Mutating a minibinder against a bacterial DUF2914 protein

The target was a bacterial DUF2914 domain-containing protein, and the sequence used may represent a single domain of it.

Target sequence: MMKSILGTAILLLAFQSVASGQTIAVEEFEFGTAVENRQIVNADSAFSADVGQVFCFTRITGAESETSVTHIWYLDGVEMATVELPVRGTDWRTWSSKTIFSDWTGEWSVDVLDAEGNMLMSKSFTVGM

Starting minibinder, 63 residues: QDEFDEFREAFQRMIVRIFLDIQRRYGRRMSRREKRRLRQYFRRVLRRHGLLNLNARADRDDQ

Here is the predicted structure of the unmutated complex.
């Protein structure tokens, strides 16, 4: 039985992604204990196990039309939450928050994706370490 | 607050605790690939039971 792999080479050429969303950027990316007046409060990269809640603030620039970004929260590499956030301007501040129980200690991170699912930026913080 | 959501939250906490205990106890003996498979497994378990995105909020999408 002949196992032809001719289709493999053709398939490798069949799809080219166009990076049309590369014009938006994350200009600020911070973690803290609250957001007030569109500014992160108590910015830090390490929080106690008793923090209760962490906010992820992002400032998104360069959007030429209405779009969105997604915050994906991870604990030690396990996805804990996915939050979609509208972006309605060329310099847009937006944030998400996550309740963090005292036994959820470890390395946390948030990935920021554009509307097409491309990674824009990723940043980590620690809880109870 | 919805009693169903409180039950799901408690269930999520239990599953996450099991994952963290496994990672802390055995993670040093696991390859990068094995760790990735473990993480993917727990993600699937959380997703299957509707336990992703609990207590995460879009607190501001200001105009």
């Amino acid at each position: 039985m002949m196992k032809s792999i001719l289709g493999t080479a053709i398939l490798l050429l069949a799809f080219q992604s166009v990076a049309s969303g590369q014009t938006i950027a994350v200009e600020e990316f911070e973690f803290g204990t609250a957001v007030e007046n569109r500014q992160i409060v108590n910015a830090d990269s390490a929080f106690s196990a008793d923090v209760g809640q962490v906010f992820c603030f992002t400032r998104i620039t360069g959007a030429e039309s209405e779009t969105s970004v997604t915050h994906i929260w991870y604990l030690d590499g396990v996805e804990m939450a996915t939050v979609e956030l509208p972006v309605r301007g060329t310099d847009w501040r937006t944030w998400s928050s996550k309740t963090i129980f005292s036994d959820w200690t470890g390395e946390w991170s948030v990935d920021v994706l554009d509307a097409e699912g491309n990674m824009l930026m990723s940043k980590s913080f620690t809880v109870g370490m | 607050q919805d009693e169903f959501d409180e039950f799901r939250e408690a269930f999520q906490r239990m599953i996450v605790r099991i994952f963290l205990d496994i990672q802390r106890r055995y993670g040093r003996r696991m390859s990068r690939r094995e760790k990735r498979r473990l993480r993917q497994y727990f993600r699937r378990v959380l997703r299957r039971h509707g336990l992703l995105n609990l207590n995460a909020r879009a607190d501001r999408d200001d105009q």

The site lay across several target strands and neighboring loops. The binder's first helix covered a hydrophobic patch formed by target Leu75, Val78, Met80, Phe101 and Trp104, and its second helix reached target Gly77 to Glu79. Its tail, mostly loop with a short strand, passed target Met80 to Thr82 and ran alongside Trp95 to Thr99.

All structures and binding changes described here were computed rather than measured. Each round mutated the parent sequence, meaning the best binder up to that point.

Round 1 tested F19Q in the first helix, where Phe19 rested against target Val78. The modelled interface deteriorated sharply. No reliable pose emerged, probably because a polar amide was a poor replacement for a ring covering a hydrophobic side chain.

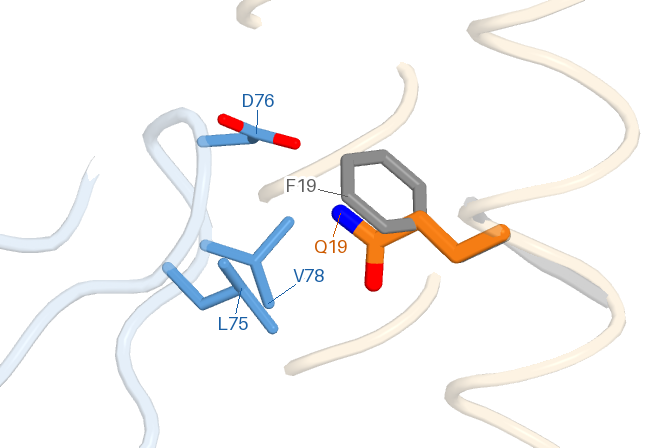
F19Q on the parent's pose, with the old side chain gray, the new one orange, and target Leu75, Asp76 and Val78 blue. Only one of the repeated predictions is pictured each time, with dashes for its possible hydrogen bonds; the text goes by what most predictions agree on, which may be fewer bonds.

In round 2, V16K replaced a first-helix valine lying against target Met80 and Trp104. This was predicted to diminish binding greatly. The binder could not be placed with confidence, plausibly reflecting the cost of burying a charge between nonpolar residues.

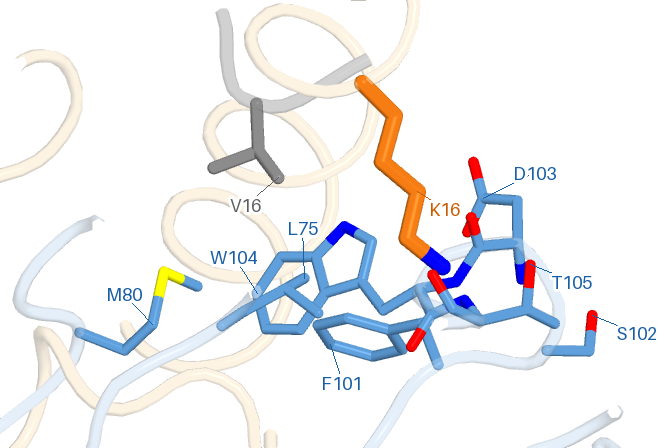
V16K on the parent's pose, near target Met80, Phe101 and Trp104.

Round 3 made N53T in the tail, where Asn53 touched target Ala81 and Thr82 and hydrogen-bonded to the backbones of Met80 and Thr82. Predicted affinity was essentially unchanged, and the mutation was not kept. Thr53 only grazed target Thr82, but new backbone bonds from binder Leu52 to Thr82 and from binder Asn55 to target Lys98 may have compensated.

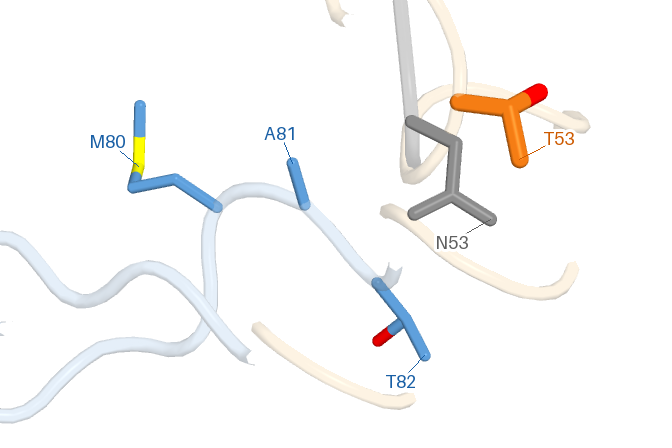
N53T beside target Met80, Ala81 and Thr82.

Round 4 combined R13Y+L20N in the first helix. Arg13 lay against target Phe101 and Trp104 and formed a salt bridge with Asp103, while Leu20 touched target Leu75, Asp76 and Trp104. The predicted effect was strongly negative, with no dependable pose. Losing either the salt bridge or the leucine's hydrophobic cover could have been responsible.

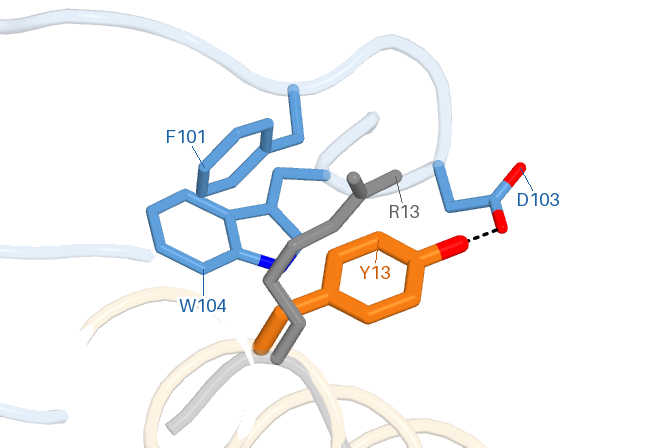
R13Y with target Phe101, Asp103 and Trp104.

Round 5 tried D59M+D62T in the tail, where Asp59 contacted target Trp95 and Asp62 brushed target Arg38. The predicted effect was neutral, so the parent sequence stayed. Met59 kept the Trp95 contact and made backbone hydrogen bonds with target Thr94 and Trp95, while Thr62 remained peripheral. The contacts did not explain why the added bonds brought no gain.

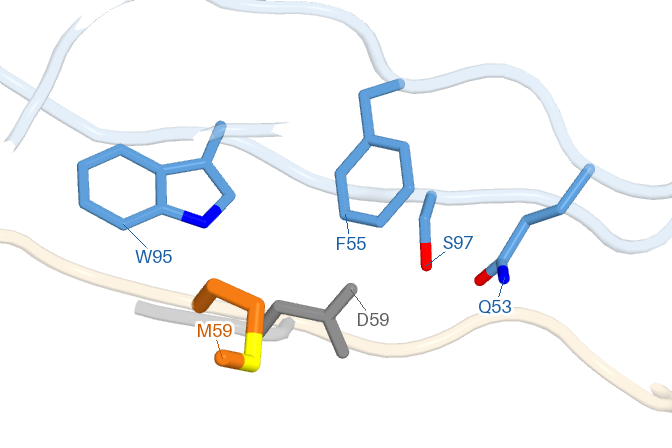
D59M near target Gln53, Phe55, Trp95 and Ser97.

Round 6 paired N55Y+D59L. In the tail, Asn55 touched target Thr99 and paired with its backbone, and Asp59 lay on target Trp95. Predicted affinity decreased steeply, and no clear binding arrangement remained. Since position 59 had accepted methionine, the bulky Tyr55 was the likelier cause, though it was never tested alone.

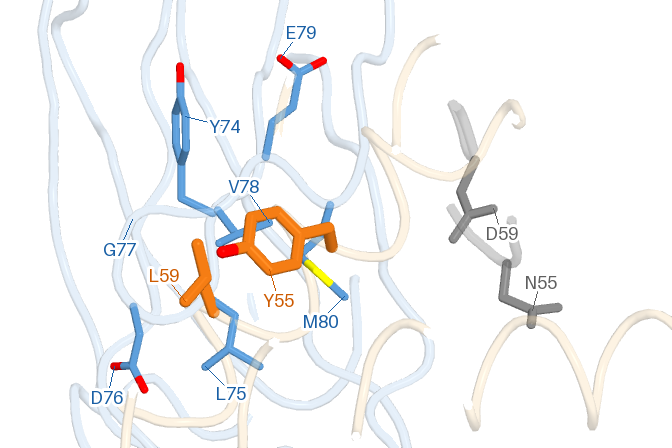
N55Y+D59L on the parent's pose, with target Tyr74 through Met80.

Round 7 changed both helices with F19Y+R43L. Phe19 contacted target Val78, and Arg43 formed a salt bridge with target Glu79. The pair was predicted to impair binding severely, leaving the binder's position uncertain. An added hydroxyl on a nonpolar surface, the lost charge pair, or both may have been the cause.

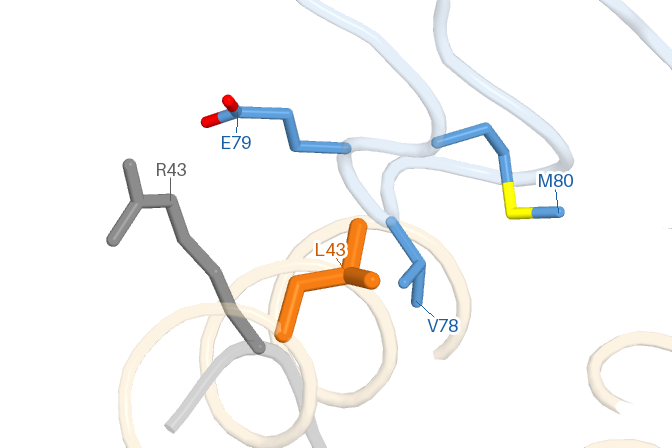
R43L on the parent's pose, beside target Val78, Glu79 and Met80.

In round 8, Q23E+R24Y altered two hydrogen-bonding residues of the first helix. Gln23 bonded to the backbone of target Asp76, and Arg24 to target Thr105. The modelled interface deteriorated greatly, and no trustworthy pose was found. Glu23 may have been repelled by Asp76, and tyrosine may have failed to reproduce the arginine's bonds.

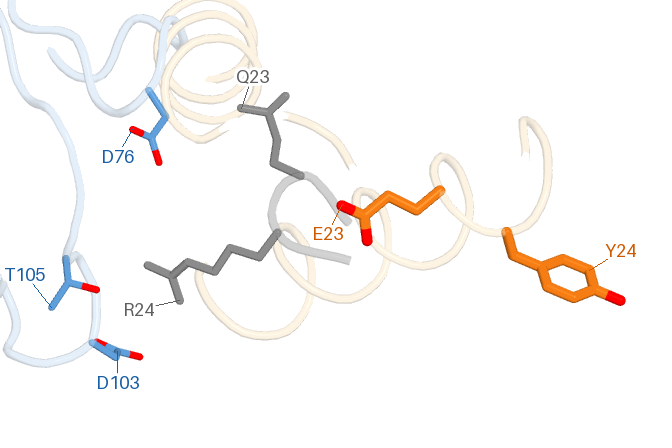
Q23E+R24Y on the parent's pose, near target Asp76, Asp103 and Thr105.

Round 9 tested R13L+N53H. Arg13 engaged target Phe101, Asp103 and Trp104, and Asn53 lay along target Met80 to Thr82. Predicted affinity decreased sharply, without a well-defined complex. As in round 4, the salt bridge to Asp103 was removed, which suggested that it mattered, but a second mutation clouded both results.

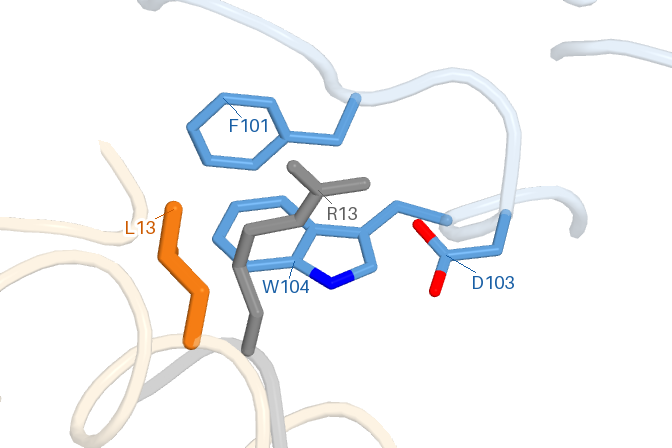
R13L on the parent's pose, with target Phe101, Asp103 and Trp104.

Round 10 made L54M at a tail residue whose backbone hydrogen-bonded to target Lys98. Predicted binding held level, and the starting design remained the parent sequence. Met54 kept the bond, as expected for a main-chain contact. New contacts of binder Asp59 with target Trp95 and binder Gln63 with target Trp92 brought no evident benefit.

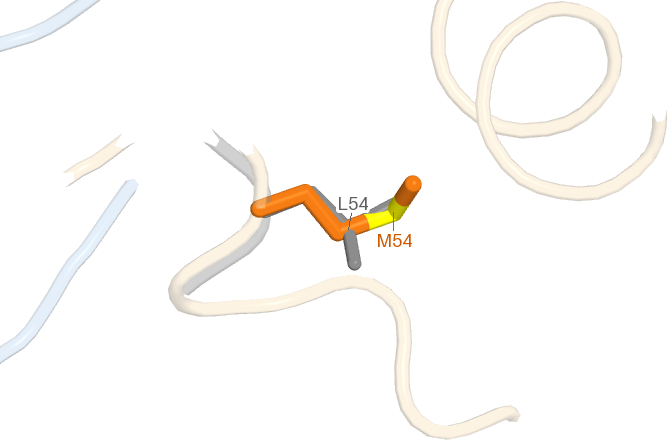
L54M, with no target residue close enough to be drawn.

Round 11 combined Q23Y+R57Y. Gln23 bonded to the backbone of target Asp76, and Arg57, in the binder's strand, paired with the backbone of target Ser97. The mutations were predicted to boost binding greatly, and both entered the parent sequence. Tyr23 lay against Asp76, and Tyr57 kept the strand pairing. Binder Phe19 and Arg39 also gained contacts with Asp76, and binder Asp59 a hydrogen bond to target Thr94. A ring at 23 may have seated the helices better, and tyrosine generally suits strands, but neither mutation could be credited separately.

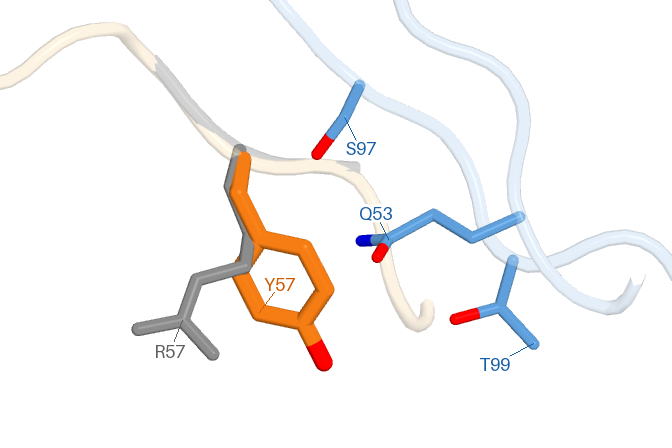
R57Y near target Gln53, Ser97 and Thr99.

In round 12, Y23D+Y57I replaced those tyrosines, which contacted target Asp76 and Ser97 respectively. The predicted effect was strongly negative. Asp23 put a negative charge close to Asp76, and although Ile57 preserved the backbone pairing, binder Asp59 lost its bond to target Thr94. Charge repulsion was a likely contributor, possibly alongside the loss of either ring.

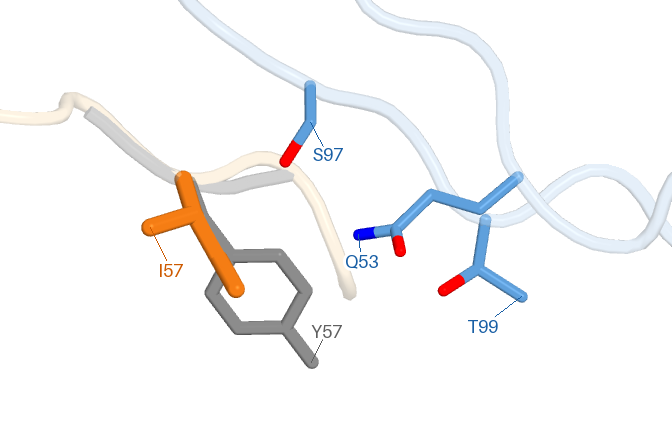
Y57I near target Gln53, Ser97 and Thr99.

Round 13 introduced D62P near the end of the tail, where Asp62 had no lasting contact with the target. The modelled interface improved, and the mutation joined the parent sequence. Pro62 settled against target Trp92. Proline rings often stack well on aromatic faces, and the restricted backbone may also have steadied the tail.

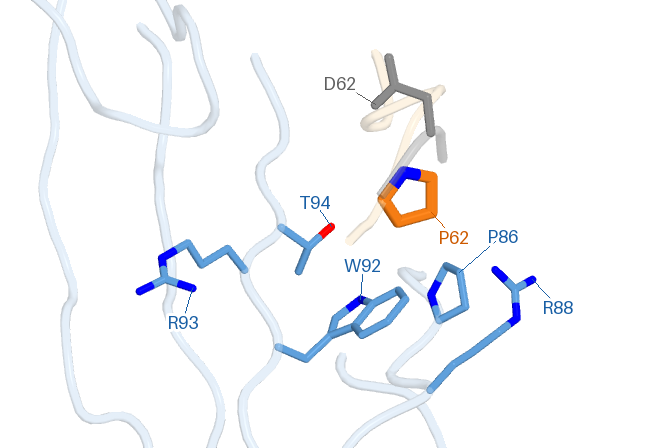
D62P, with the old binder overlaid on the new pose, near target Pro86, Arg88, Trp92 and Thr94.

Round 14 tried E9Q+D59P. Glu9, in the first helix, touched target Phe101, while Asp59 now bonded to target Thr94 and paired with the backbone of Trp95. Predicted affinity decreased. Gln9 kept its contact, but Pro59 lost both hydrogen bonds while still touching Trp95. Proline lacks both a backbone NH and a polar side chain, making it the more probable cause.

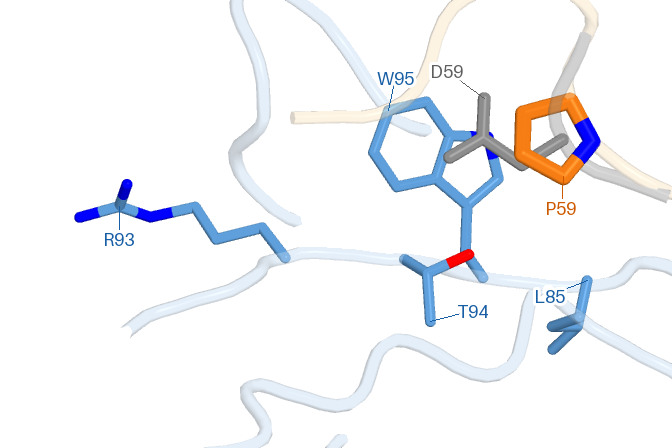
D59P with target Leu85, Arg93, Thr94 and Trp95.

Round 15 tested N55G+D59P, at residues paired with the backbones of target Thr99 and Trp95. This was predicted to impair binding. Gly55 kept its backbone bond but no longer packed against Thr99, and Pro59 again lost its hydrogen bonds. A new contact between binder Pro62 and target Thr94 apparently could not make up the difference.

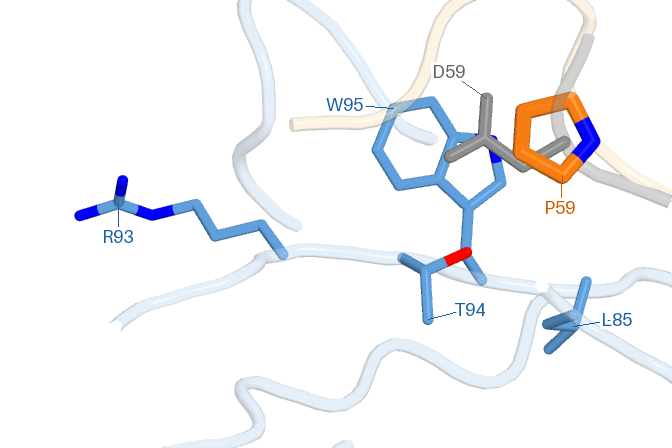
D59P beside target Leu85 and Arg93 through Trp95.

Round 16 exchanged two first-helix residues with V16F+F19V. Val16 touched target Met80 and Trp104, and Phe19 touched target Asp76 and Val78. The modelled interface deteriorated severely, and no convincing pose remained. Because composition was unchanged, shape probably mattered: phenylalanine may have crowded one position, or valine underfilled the other.

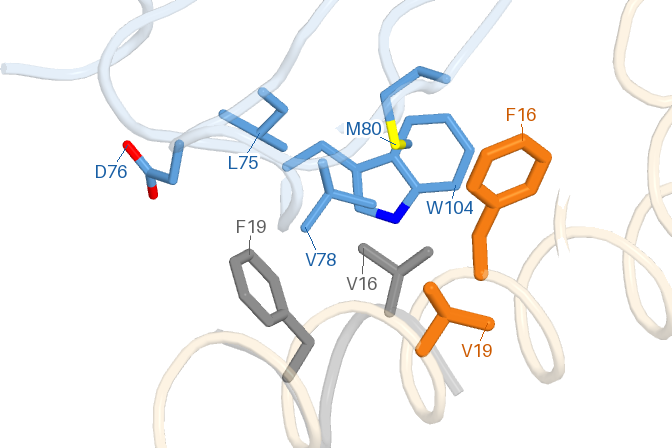
V16F+F19V among target Leu75, Asp76, Val78, Met80 and Trp104.

In round 17, Q12A shortened a first-helix side chain that lay against target Trp104. The predicted effect was negative. Ala12 scarcely reached the tryptophan, and binder Leu20 also lost contact with it, suggesting that the glutamine helped enclose the ring.

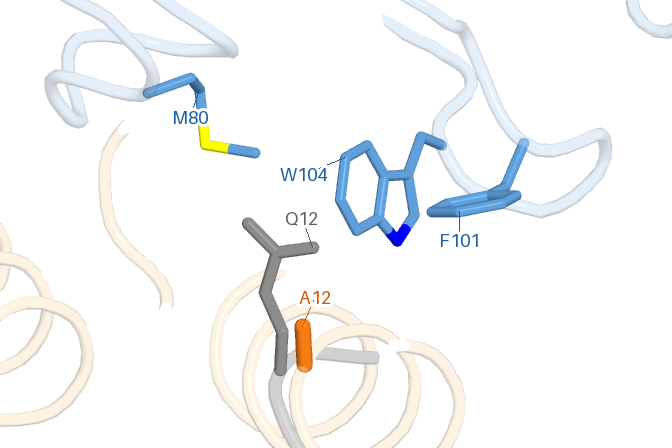
Q12A near target Met80, Phe101 and Trp104.

Round 18 made N55G alone, at the asparagine that touched and paired with target Thr99. It was predicted to diminish binding. Gly55 kept the pairing and added another hydrogen bond to Thr99, but the packing there disappeared, as did that of binder Asn53 against target Ala81. The missing side chain and glycine's flexibility probably loosened the loop.

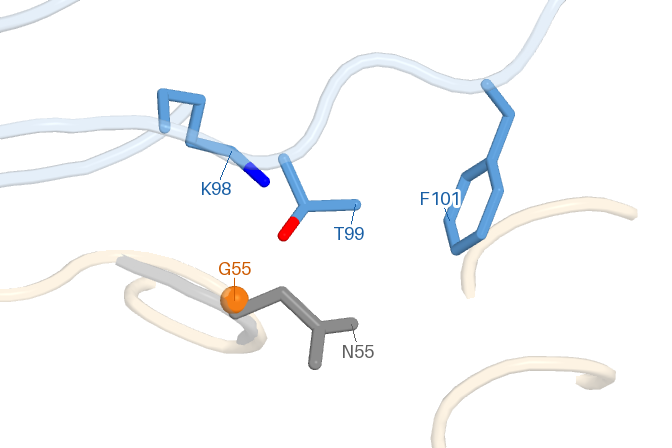
N55G beside target Lys98, Thr99 and Phe101.

The best design was the one from round 13, carrying Q23Y+R57Y+D62P. Its interface was confidently modelled, and its predicted binding was far better than that of the starting design.

Final sequence: QDEFDEFREAFQRMIVRIFLDIYRRYGRRMSRREKRRLRQYFRRVLRRHGLLNLNAYADRDPQ

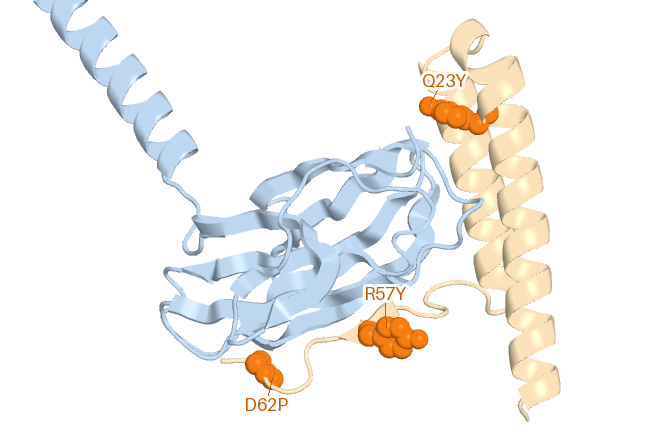
The final complex, with the target pale blue, the binder pale orange, and the Q23Y, R57Y and D62P side chains as orange spheres.

Overall, the predictions favored a first helix with closely fitted hydrophobic residues, Val16, Phe19 and probably Leu20, over target Leu75, Val78, Met80 and Trp104. Beside them, binder position 12 needed enough length to reach Trp104. Binder Arg13, Arg24 and Arg43 met target Asp103, Thr105 and Glu79 respectively and appeared worth keeping, although they were only changed in pairs. Tyrosines at binder positions 23 and 57 were favored together.

In the tail, the predictions favored backbone pairing with target Trp95, Ser97 and Thr99, asparagine at binder position 55, and proline at 62 against target Trp92. Binder Thr53, Met54 and Met59 were tolerated. The changes to avoid were polar or charged residues at binder positions 16 and 19, swapping those two side chains, glycine at 55, and probably an acid at 23 or proline at 59.